Designing an antibody Fv against a Microviridae nonstructural protein

The starting design is an antibody Fv whose loops lie along a largely hydrophobic face of a nonstructural protein from Microviridae sp.

Target: MKMKMFSVFDIKAEAFMVPWFMPAQGQAVRAFSDLVEDRNSMVGKHPGDYKLVYIGEFDDSNGEFFPGGLISLGFGTDYVPKAEVMALHKGTA

Starting design: VH: QVQLVQSGAEVKKPGASVKVSCKASGYTEDFAVIHWVRQAPGQGLEWMGETFLNRPGTTYNEKFKGKATMTRDTSTSTAYMELSSLRSEDTAVYYCTIQLVEEDGFAYWGQGTLVTVSS VL: DIVMTQTPLSLSVTPGQPASISCRSSQSLLRIFGVTFLEWYLQKPGQSPKLLIYKASNRFSGVPDRFSGSGSGTDFTLKISRVEAEDVGVYYCFQGNVLTNTFGQGTKLEIK

The predicted pose of the binder on its target:
Amino acid sequence: MKMKMFSVFDIKAEAFMVPWFMPAQGQAVRAFSDLVEDRNSMVGKHPGDYKLVYIGEFDDSNGEFFPGGLISLGFGTDYVPKAEVMALHKGTA
Amino acid sequence: QVQLVQSGAEVKKPGASVKVSCKASGYTEDFAVIHWVRQAPGQGLEWMGETFLNRPGTTYNEKFKGKATMTRDTSTSTAYMELSSLRSEDTAVYYCTIQLVEEDGFAYWGQGTLVTVSS
Amino acid sequence: DIVMTQTPLSLSVTPGQPASISCRSSQSLLRIFGVTFLEWYLQKPGQSPKLLIYKASNRFSGVPDRFSGSGSGTDFTLKISRVEAEDVGVYYCFQGNVLTNTFGQGTKLEIK
């Protein structure tokens, strides 16, 4: 079975973080969104410095890697809850 | 199969604005990225920026920040690029192309939209 | 930003003869699993660009085997082993890394 491989590019370090595998893009997006919302993570502290990237596939049946198109799935700032969260926060403050 | 259909040619006066559309169909991925590429008459291809179709996220070539605004309508799978404060040097063909996670390179292109800016 | 410089900017080739187009990047292009993300496009007269080569050396589906791409680091080459009349147009190299996207300035190929 081919697993999709994702990483986070650290713009300041010009390096990729340790990659991980998900069956689908949506799971990687959710994981990255959670990381952006975690105020204790470096991504959560500096979301504009990090980029979610699809880097390929891994076939767990034979150990083969298939390089992808190195596709950016956006900056951490694209995953910050904005108008809806800000509107709710203002309404309750 | 993937298709990109752009809005028709536009003739504008200097100082006006124009909004070019790019409707994408035939893709199945949750993430699709529309890229905009400019080609002035007799000139080469120039990357302008990118926007997601299915979520927020836009990146501009620095040269076009303030000139171009890229937006989307997820419900219609349509990307838009608005050019403001048009000048004669904005006369060009504007292409959209789509980047998909499952595809390599820009395999699918819109037909191009000629924007002519003349007094 | 990364600048992509193509040479020559124009060439005229007798049908059946080879052609070679060079693309040089201002800095070494990023590699993942030994793969460089360098692409070649052909824009035929009056048409949208078409993908020819991706990942420096892979032919896109339907591209004839007379087209080949090679190179790494800063120097890349597109070769056409035997030019045909349908090959006329403008050839562009393209780099897309995590941070920037850049086309070369184009090489116009004509038939003598």
């Amino acid at each position: 079975m081919k697993m999709k491989m994702f990483s986070v590019f650290d713009i300041k370090a010009e390096a990729f973080m340790v990659p991980w595998f998900m069956p689908a893009q949506g799971q990687a997006v959710r994981a990255f969104s959670d990381l952006v919302e975690d105020r204790n993570s470096m991504v959560g502290k500096h979301p504009g410095d990090y980029k979610l990237v699809y880097i390929g596939e891994f076939d767990d049946s034979n150990g083969e890697f298939f390089p992808g198109g190195l596709i950016s799935l956006g900056f951490g700032t694209d995953y910050v809850p904005k108008a809806e969260v800000m509107a709710l926060h203002k309404g309750t403050a | 199969q993937v298709q990109l259909v752009q809005s028709g040619a536009e003739v504008k006066k200097p100082g006006a604005s124009v909004k070019v559309s790019c409707k994408a169909s035939g893709y199945t991925e949750d993430f699709a990225v529309i890229h905009w590429v400019r080609q002035a008459p007799g000139q080469g291809l120039e990357w302008m920026g990118e926007t997601f179709l299915n979520r927020p996220g836009t990146t501009y070539n620095e040269k076009f920040k303030g000139k171009a605004t890229m937006t989307r309508d997820t419900s219609t799978s349509t990307a838009y690029m608005e050019l403001s404060s048009l000048r004669s040097e904005d006369t060009a063909v504007y292409y959209c192309t789509i980047q998909l996670v499952e595809e390599d390179g820009f395999a699918y292109w819109g037909q191009g939209t000629l924007v002519t800016v003349s007094s | 930003d990364i600048v992509m410089t193509q040479t020559p900017l124009s060439l005229s080739v007798t049908p059946g003869q080879p052609a070679s187009i060079s693309c040089r990047s201002s800095q070494s292009l990023l590699r993942i699993f030994g793969v460089t993300f360098l692409e070649w496009y052909l824009q035929k007269p009056g048409q949208s660009p078409k993908l020819l080569i991706y990942k420096a050396s892979n032919r896109f589906s339907g591209v004839p085997d007379r087209f080949s791409g090679s190179g790494s680091g800063t120097d890349f080459t597109l070769k056409i082993s035997r030019v045909e009349a349908e090959d006329v147009g403008v050839y562009y190299c393209f780099q897309g890394n995590v941070l920037t996207n850049t086309f070369g300035q184009g090489t116009k190929l004509e038939i003598k």

Numbering is sequential along each chain. Binder residues carry VH or VL, and all others belong to the target. VH rests against Gln25, Val29, Ile71 and Leu73, while VL covers Met5, Phe9, Phe16, Phe65 and the loop after Pro67. All structures here are models, and the binding outcomes are predicted from them, not measured. Each round mutates the best design so far, called the incumbent.

Round 1 puts methionine in place of VL Phe33 and lysine in place of VL Gly96, and is predicted to improve binding. The flexible methionine keeps Met5 and Phe65 and adds Pro67. The lysine hydrogen-bonds to the Gly69 backbone, where glycine made no lasting contact. Both mutations carry forward.

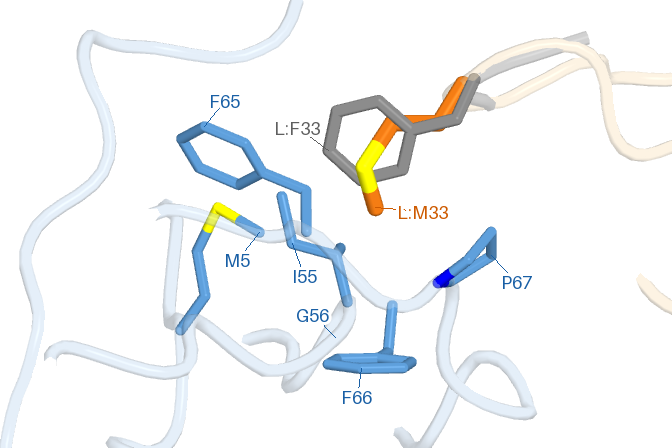
Methionine in place of VL Phe33 near Met5, Phe65 and Pro67, with the old side chain gray, the new one orange and target residues blue. In every panel, a dashed line is a polar contact in that particular model; the discussion ignores those that don't recur across predictions.

Round 2 tries tyrosine in place of VH Asp30, tyrosine in place of VL Phe37 and arginine in place of VL Lys55. Together they are predicted to boost binding. VH Tyr30 lies against Val29, whereas aspartate only grazed Gln25. VL Tyr37 preserves the ring's packing and adds a hydrogen bond to the Gly68 backbone. VL Arg55 keeps lysine's backbone bond to Pro67 and also rests against that residue. The exposed loop backbone seems to welcome hydrogen-bond donors, and all three join the incumbent.

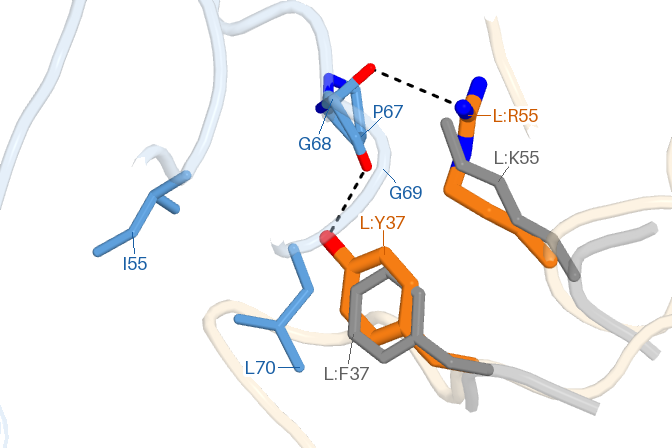
Tyrosine in place of VL Phe37 and arginine in place of VL Lys55, beside Pro67, Gly68, Gly69 and Leu70.

In round 3, arginine in place of VH Tyr30 and leucine in place of VL Ile32 are predicted to impair binding severely. Arginine gives up Val29 and only brushes Gly26. Leucine keeps Phe16 but trades Leu70 for Ile55. Neighboring VH hydrogen bonds to Gln25 also vanish, which may add to the cost. The incumbent stands.

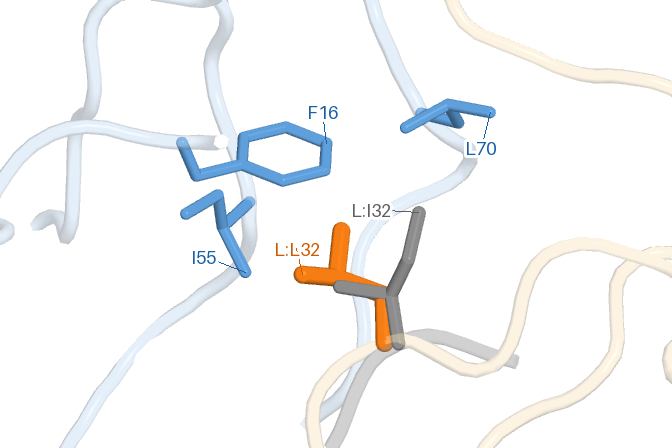
Leucine in place of VL Ile32, near Phe16, Ile55 and Leu70.

Round 4, with histidine in place of VH Gly57 and tyrosine in place of VL Ile32, is predicted to diminish binding sharply. Histidine gains a hydrogen bond to Asp78, which glycine hardly reached, and tyrosine keeps Phe16 and Leu70. These contacts do not explain the drop, though VL Lys96 loses its bond to Gly69. Neither mutation is kept.

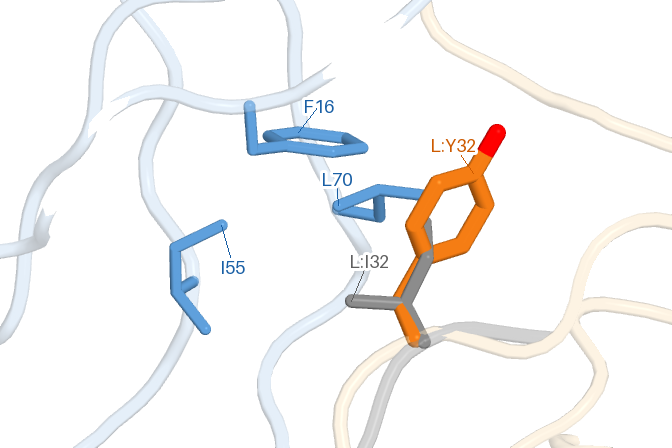
Tyrosine in place of VL Ile32, near Phe16, Ile55 and Leu70.

Asparagine in place of VH Gly57 and glycine in place of VL Leu99 make up round 5, which is predicted to impair binding. Asparagine bonds to the Leu73 backbone, but removing the leucine side chain abandons Phe9 and Ile11. The new polar contact may not repay that lost hydrophobic cover, and the pair is dropped.

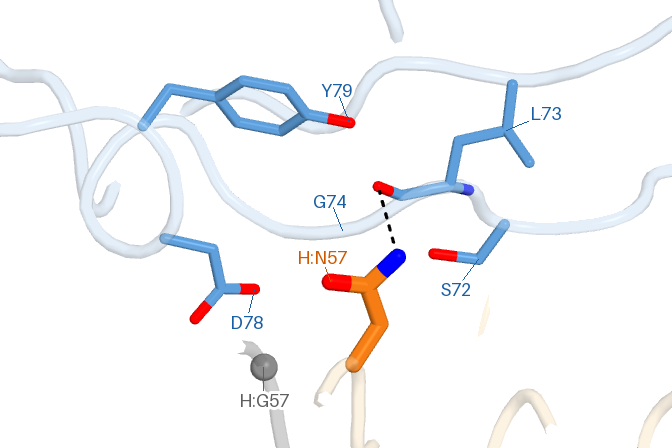
Asparagine in place of VH Gly57, near Leu73, Gly74 and Asp78.

Round 6 combines leucine in place of VH Glu29 with glycine in place of VL Leu99, and is predicted to diminish binding greatly. Glutamate had bonded to Gln25, and VL Leu99 had covered Phe9 and Ile11. The mutant cannot be placed reliably on the target, so its contacts are unknown. The incumbent remains.

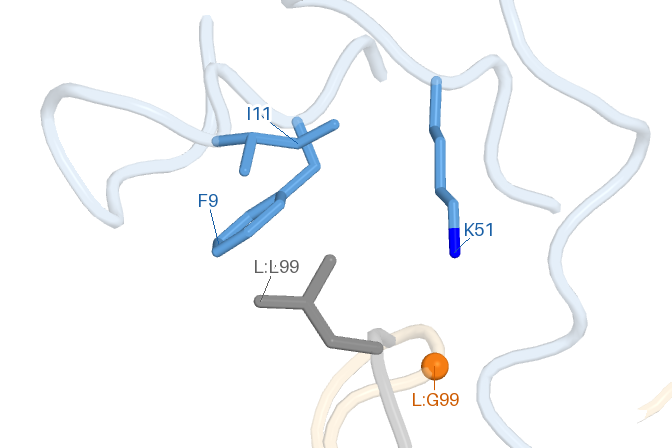
Glycine in place of VL Leu99, with Phe9, Ile11 and Lys51.

For round 7, lysine in place of VH Glu29 and isoleucine in place of VL Arg55 are predicted to impair binding heavily. Neither holds a stable contact, so the bonds to Gln25 and Pro67 disappear, as does that of VL Lys96 to Gly69. Loosening the loop without a replacement bond is a plausible cause. Both are discarded.

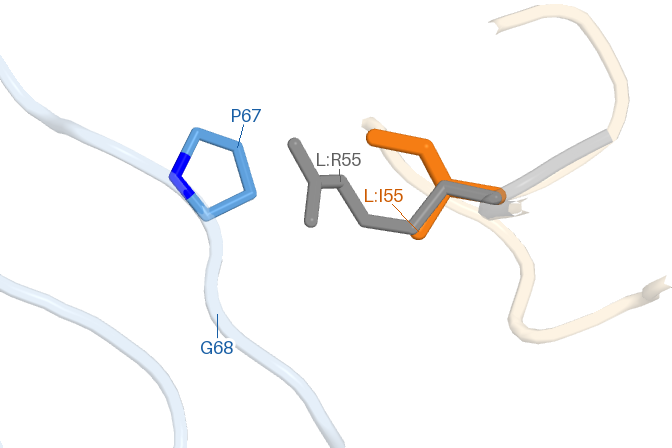
Isoleucine in place of VL Arg55, beside Pro67 and Gly68.

Round 8 brings glycine in place of VH Arg55 and glutamate in place of VH Val101, and is predicted to boost binding. Glycine surrenders arginine's contacts with Asp78 and Tyr79. Glutamate keeps valine's contact with Tyr54, leaves Gln25 and Ile71, and forms a salt bridge with Lys4, which may outweigh repulsion from nearby Glu57. VH Tyr30 shifts from Val29 to Gln25, and VH Glu29 loses its bond there, so that bond appears dispensable. This becomes the incumbent.

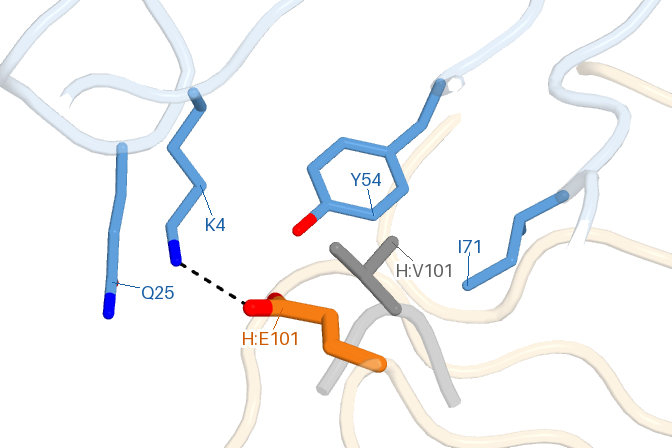
Glutamate in place of VH Val101, near Lys4, Gln25, Tyr54 and Ile71.

Round 9 tests leucine in place of VH Phe31, leucine in place of VH Gly57 and serine in place of VL Asn97. The set is predicted to diminish binding. VH Leu31 holds Tyr54 and touches Gln25 but loses the ring's reach to Lys4, Phe6 and Leu73, a likely cost. VH Leu57 adds packing around Gly74, while serine, like asparagine, scarcely meets Leu70. None is kept.

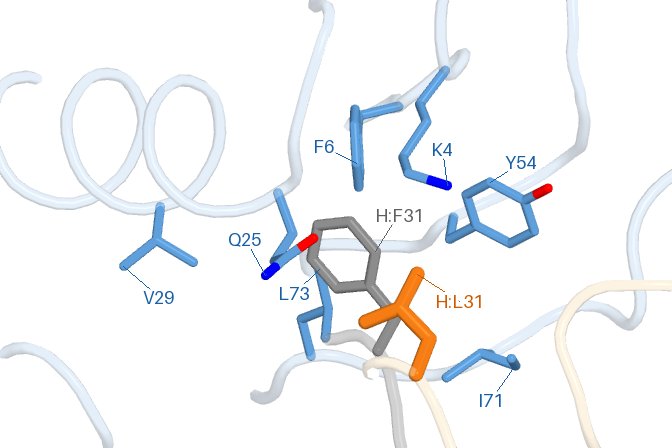
Leucine in place of VH Phe31, among Lys4, Phe6, Gln25, Tyr54 and Leu73.

With glutamine in place of VH Glu50 and phenylalanine in place of VL Met33, round 10 is predicted to leave binding about the same. Glutamine turns a glancing contact with Ser72 into a backbone hydrogen bond. Phenylalanine exchanges Pro67 for Phe16 and Ile55, apparently another way to cover the same hydrophobic patch. The incumbent stays.

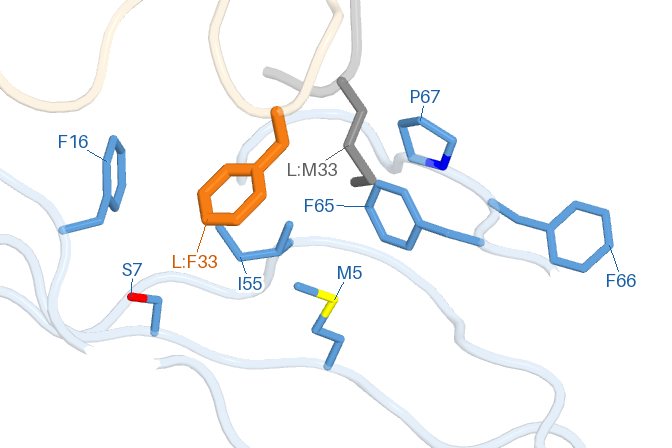
Phenylalanine in place of VL Met33, near Met5, Phe16, Ile55, Phe65 and Pro67.

Round 11 pairs glutamine in place of VH Glu50 with valine in place of VH Phe52, and predicted binding hardly changes. Here glutamine only skims Ser72. Valine keeps Leu73 and releases Val29, which VH Phe31 picks up, perhaps compensating. Neither is adopted.

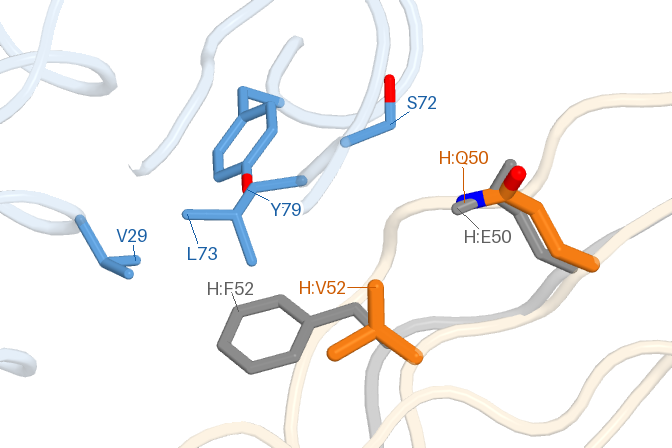
Valine in place of VH Phe52 and glutamine in place of VH Glu50, near Val29, Ser72 and Leu73.

In round 12, phenylalanine in place of VL Met33 and leucine in place of VL Thr100 have little predicted effect on binding. Phenylalanine repeats its earlier exchange, and VL position 100 stays out of regular contact either way. Methionine therefore seems to have no clear advantage at VL position 33, though it stays in the incumbent.

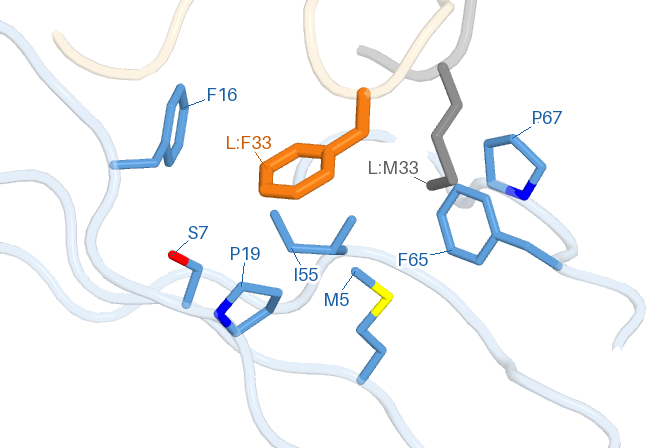
Phenylalanine in place of VL Met33, with Met5, Phe16, Phe65 and Pro67.

Round 13 introduces tyrosine in place of VH Asp104, serine in place of VL Leu30 and leucine in place of VL Arg55. Binding is predicted to hold roughly level. Serine lets go of Phe16 and Leu70, and leucine lets go of Pro67. Tyrosine, however, moves from aspartate's spot against Gly69 to bond with the Pro67 backbone. It may supply the replacement missing in round 7, but the incumbent is retained.

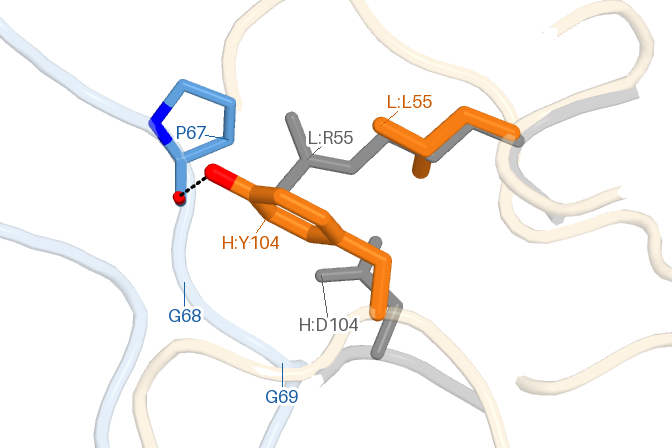
Tyrosine in place of VH Asp104 and leucine in place of VL Arg55, beside Pro67, Gly68 and Gly69.

Alanine in place of VH Phe31, valine in place of VH Pro56 and glutamate in place of VH Gly57 form round 14, predicted to impair binding drastically. Alanine touches only Gln25, leaving Lys4, Phe6, Tyr54 and Leu73. Valine keeps Asp78 but loses Tyr79. Glutamate bonds to Ser72, yet VH Thr58 and VH Thr59 lose their bonds to Asp78 and Lys51. Lost packing and a disturbed VH loop probably both matter, and all three are rejected.

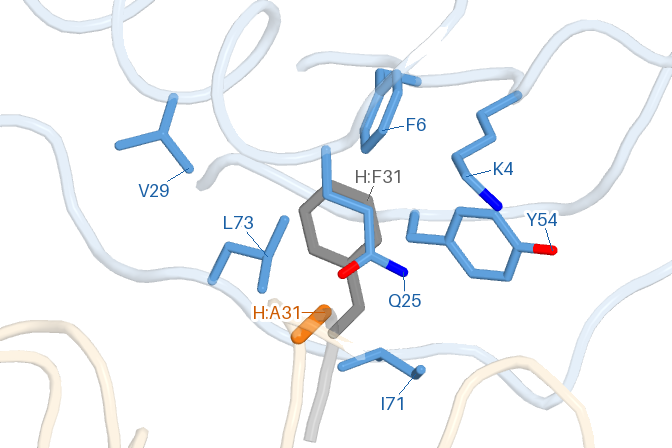
Alanine in place of VH Phe31, among Lys4, Phe6, Gln25, Tyr54 and Leu73.

Round 15 uses tyrosine in place of VH Phe52 and glutamine in place of VH Asp104, and is predicted to diminish binding. Tyrosine loses Val29, but so did valine without evident harm. Glutamine leaves Gly69, and the backbone bonds from VH Gln99 to Gly69 and VL Arg55 to Pro67 break. The weakened hold on this loop may be the larger cost. The pair is set aside.

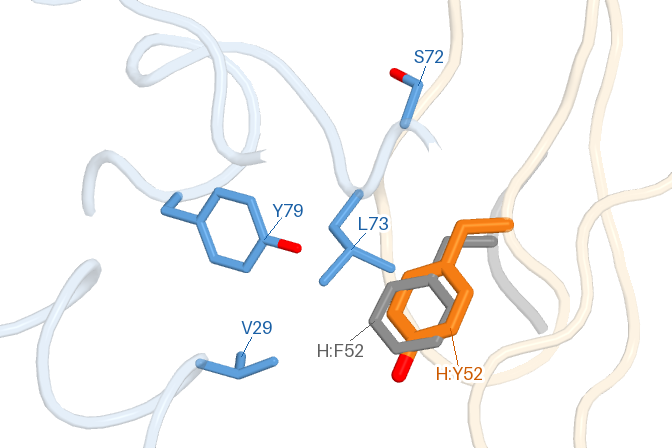
Tyrosine in place of VH Phe52, near Val29, Ser72, Leu73 and Tyr79.

In round 16, leucine in place of VH Tyr30 and glutamate in place of VH Gly57 are predicted to impair binding strongly. Leucine hardly reaches Gln25, whereas tyrosine covered it and Gly26. Glutamate settles against Ser72, Leu73 and Gly74, where glycine made only light contact, and neighboring VH contacts with Val29, Lys51 and Ile71 disappear. That suggests crowding, and neither mutation is kept.

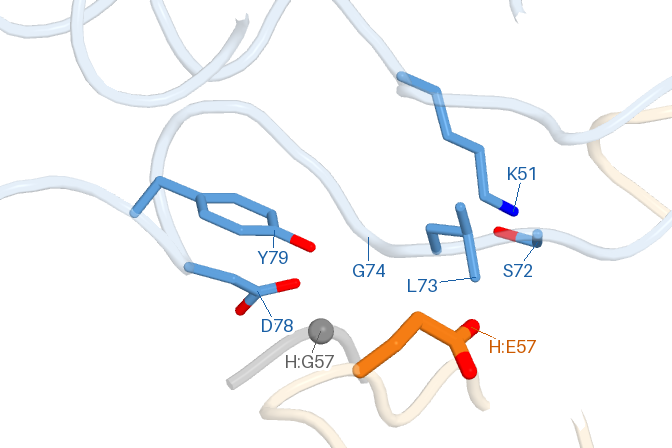
Glutamate in place of VH Gly57, near Ser72, Leu73, Gly74 and Asp78.

The best design is the incumbent from round 8, predicted to bind far better than the start through a confidently modeled interface. It carries VH Tyr30, VH Gly55, VH Glu101, VL Met33, VL Tyr37, VL Arg55 and VL Lys96.

Final design: VH: QVQLVQSGAEVKKPGASVKVSCKASGYTEYFAVIHWVRQAPGQGLEWMGETFLNGPGTTYNEKFKGKATMTRDTSTSTAYMELSSLRSEDTAVYYCTIQLEEEDGFAYWGQGTLVTVSS VL: DIVMTQTPLSLSVTPGQPASISCRSSQSLLRIMGVTYLEWYLQKPGQSPKLLIYRASNRFSGVPDRFSGSGSGTDFTLKISRVEAEDVGVYYCFQKNVLTNTFGQGTKLEIK

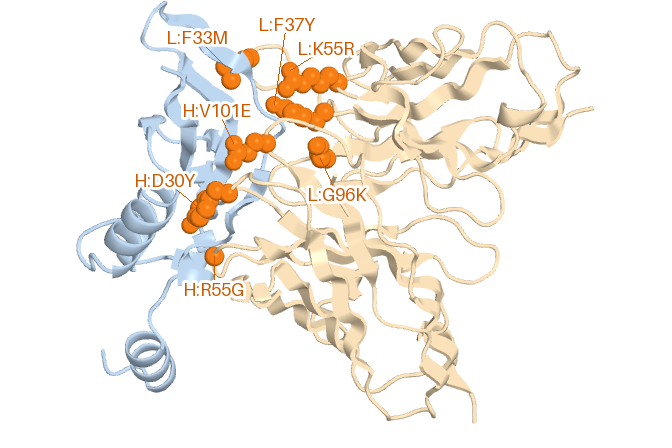
The whole final complex, with the target pale blue, the binder pale orange and side chains that differ from the start as orange spheres.

Because mutations always arrive in groups, lessons about single positions are inferences. The predictions favor hydrogen-bond donors along the backbone from Pro67 to Gly69, supplied by VL Tyr37, VL Arg55, VL Lys96 and VH Gln99, and an acidic side chain at VH position 101 facing Lys4. They also favor aromatic rings at VH positions 30 and 31, over Gln25, Phe6, Tyr54 and Leu73. On the other hydrophobic patches they favor VL Ile32 against Phe16, VL Leu99 by Ile11, and either methionine or phenylalanine at VL position 33 against Met5 and Phe65.

The predictions disfavor shrinking VH Phe31 or VL Leu99, and removing the bond to Pro67 without replacing it. VH Glu29, VH Tyr30 and VL Ile32 appear best left alone. So does VH Gly57, since every design with a side chain there is predicted to bind worse despite the contacts it adds.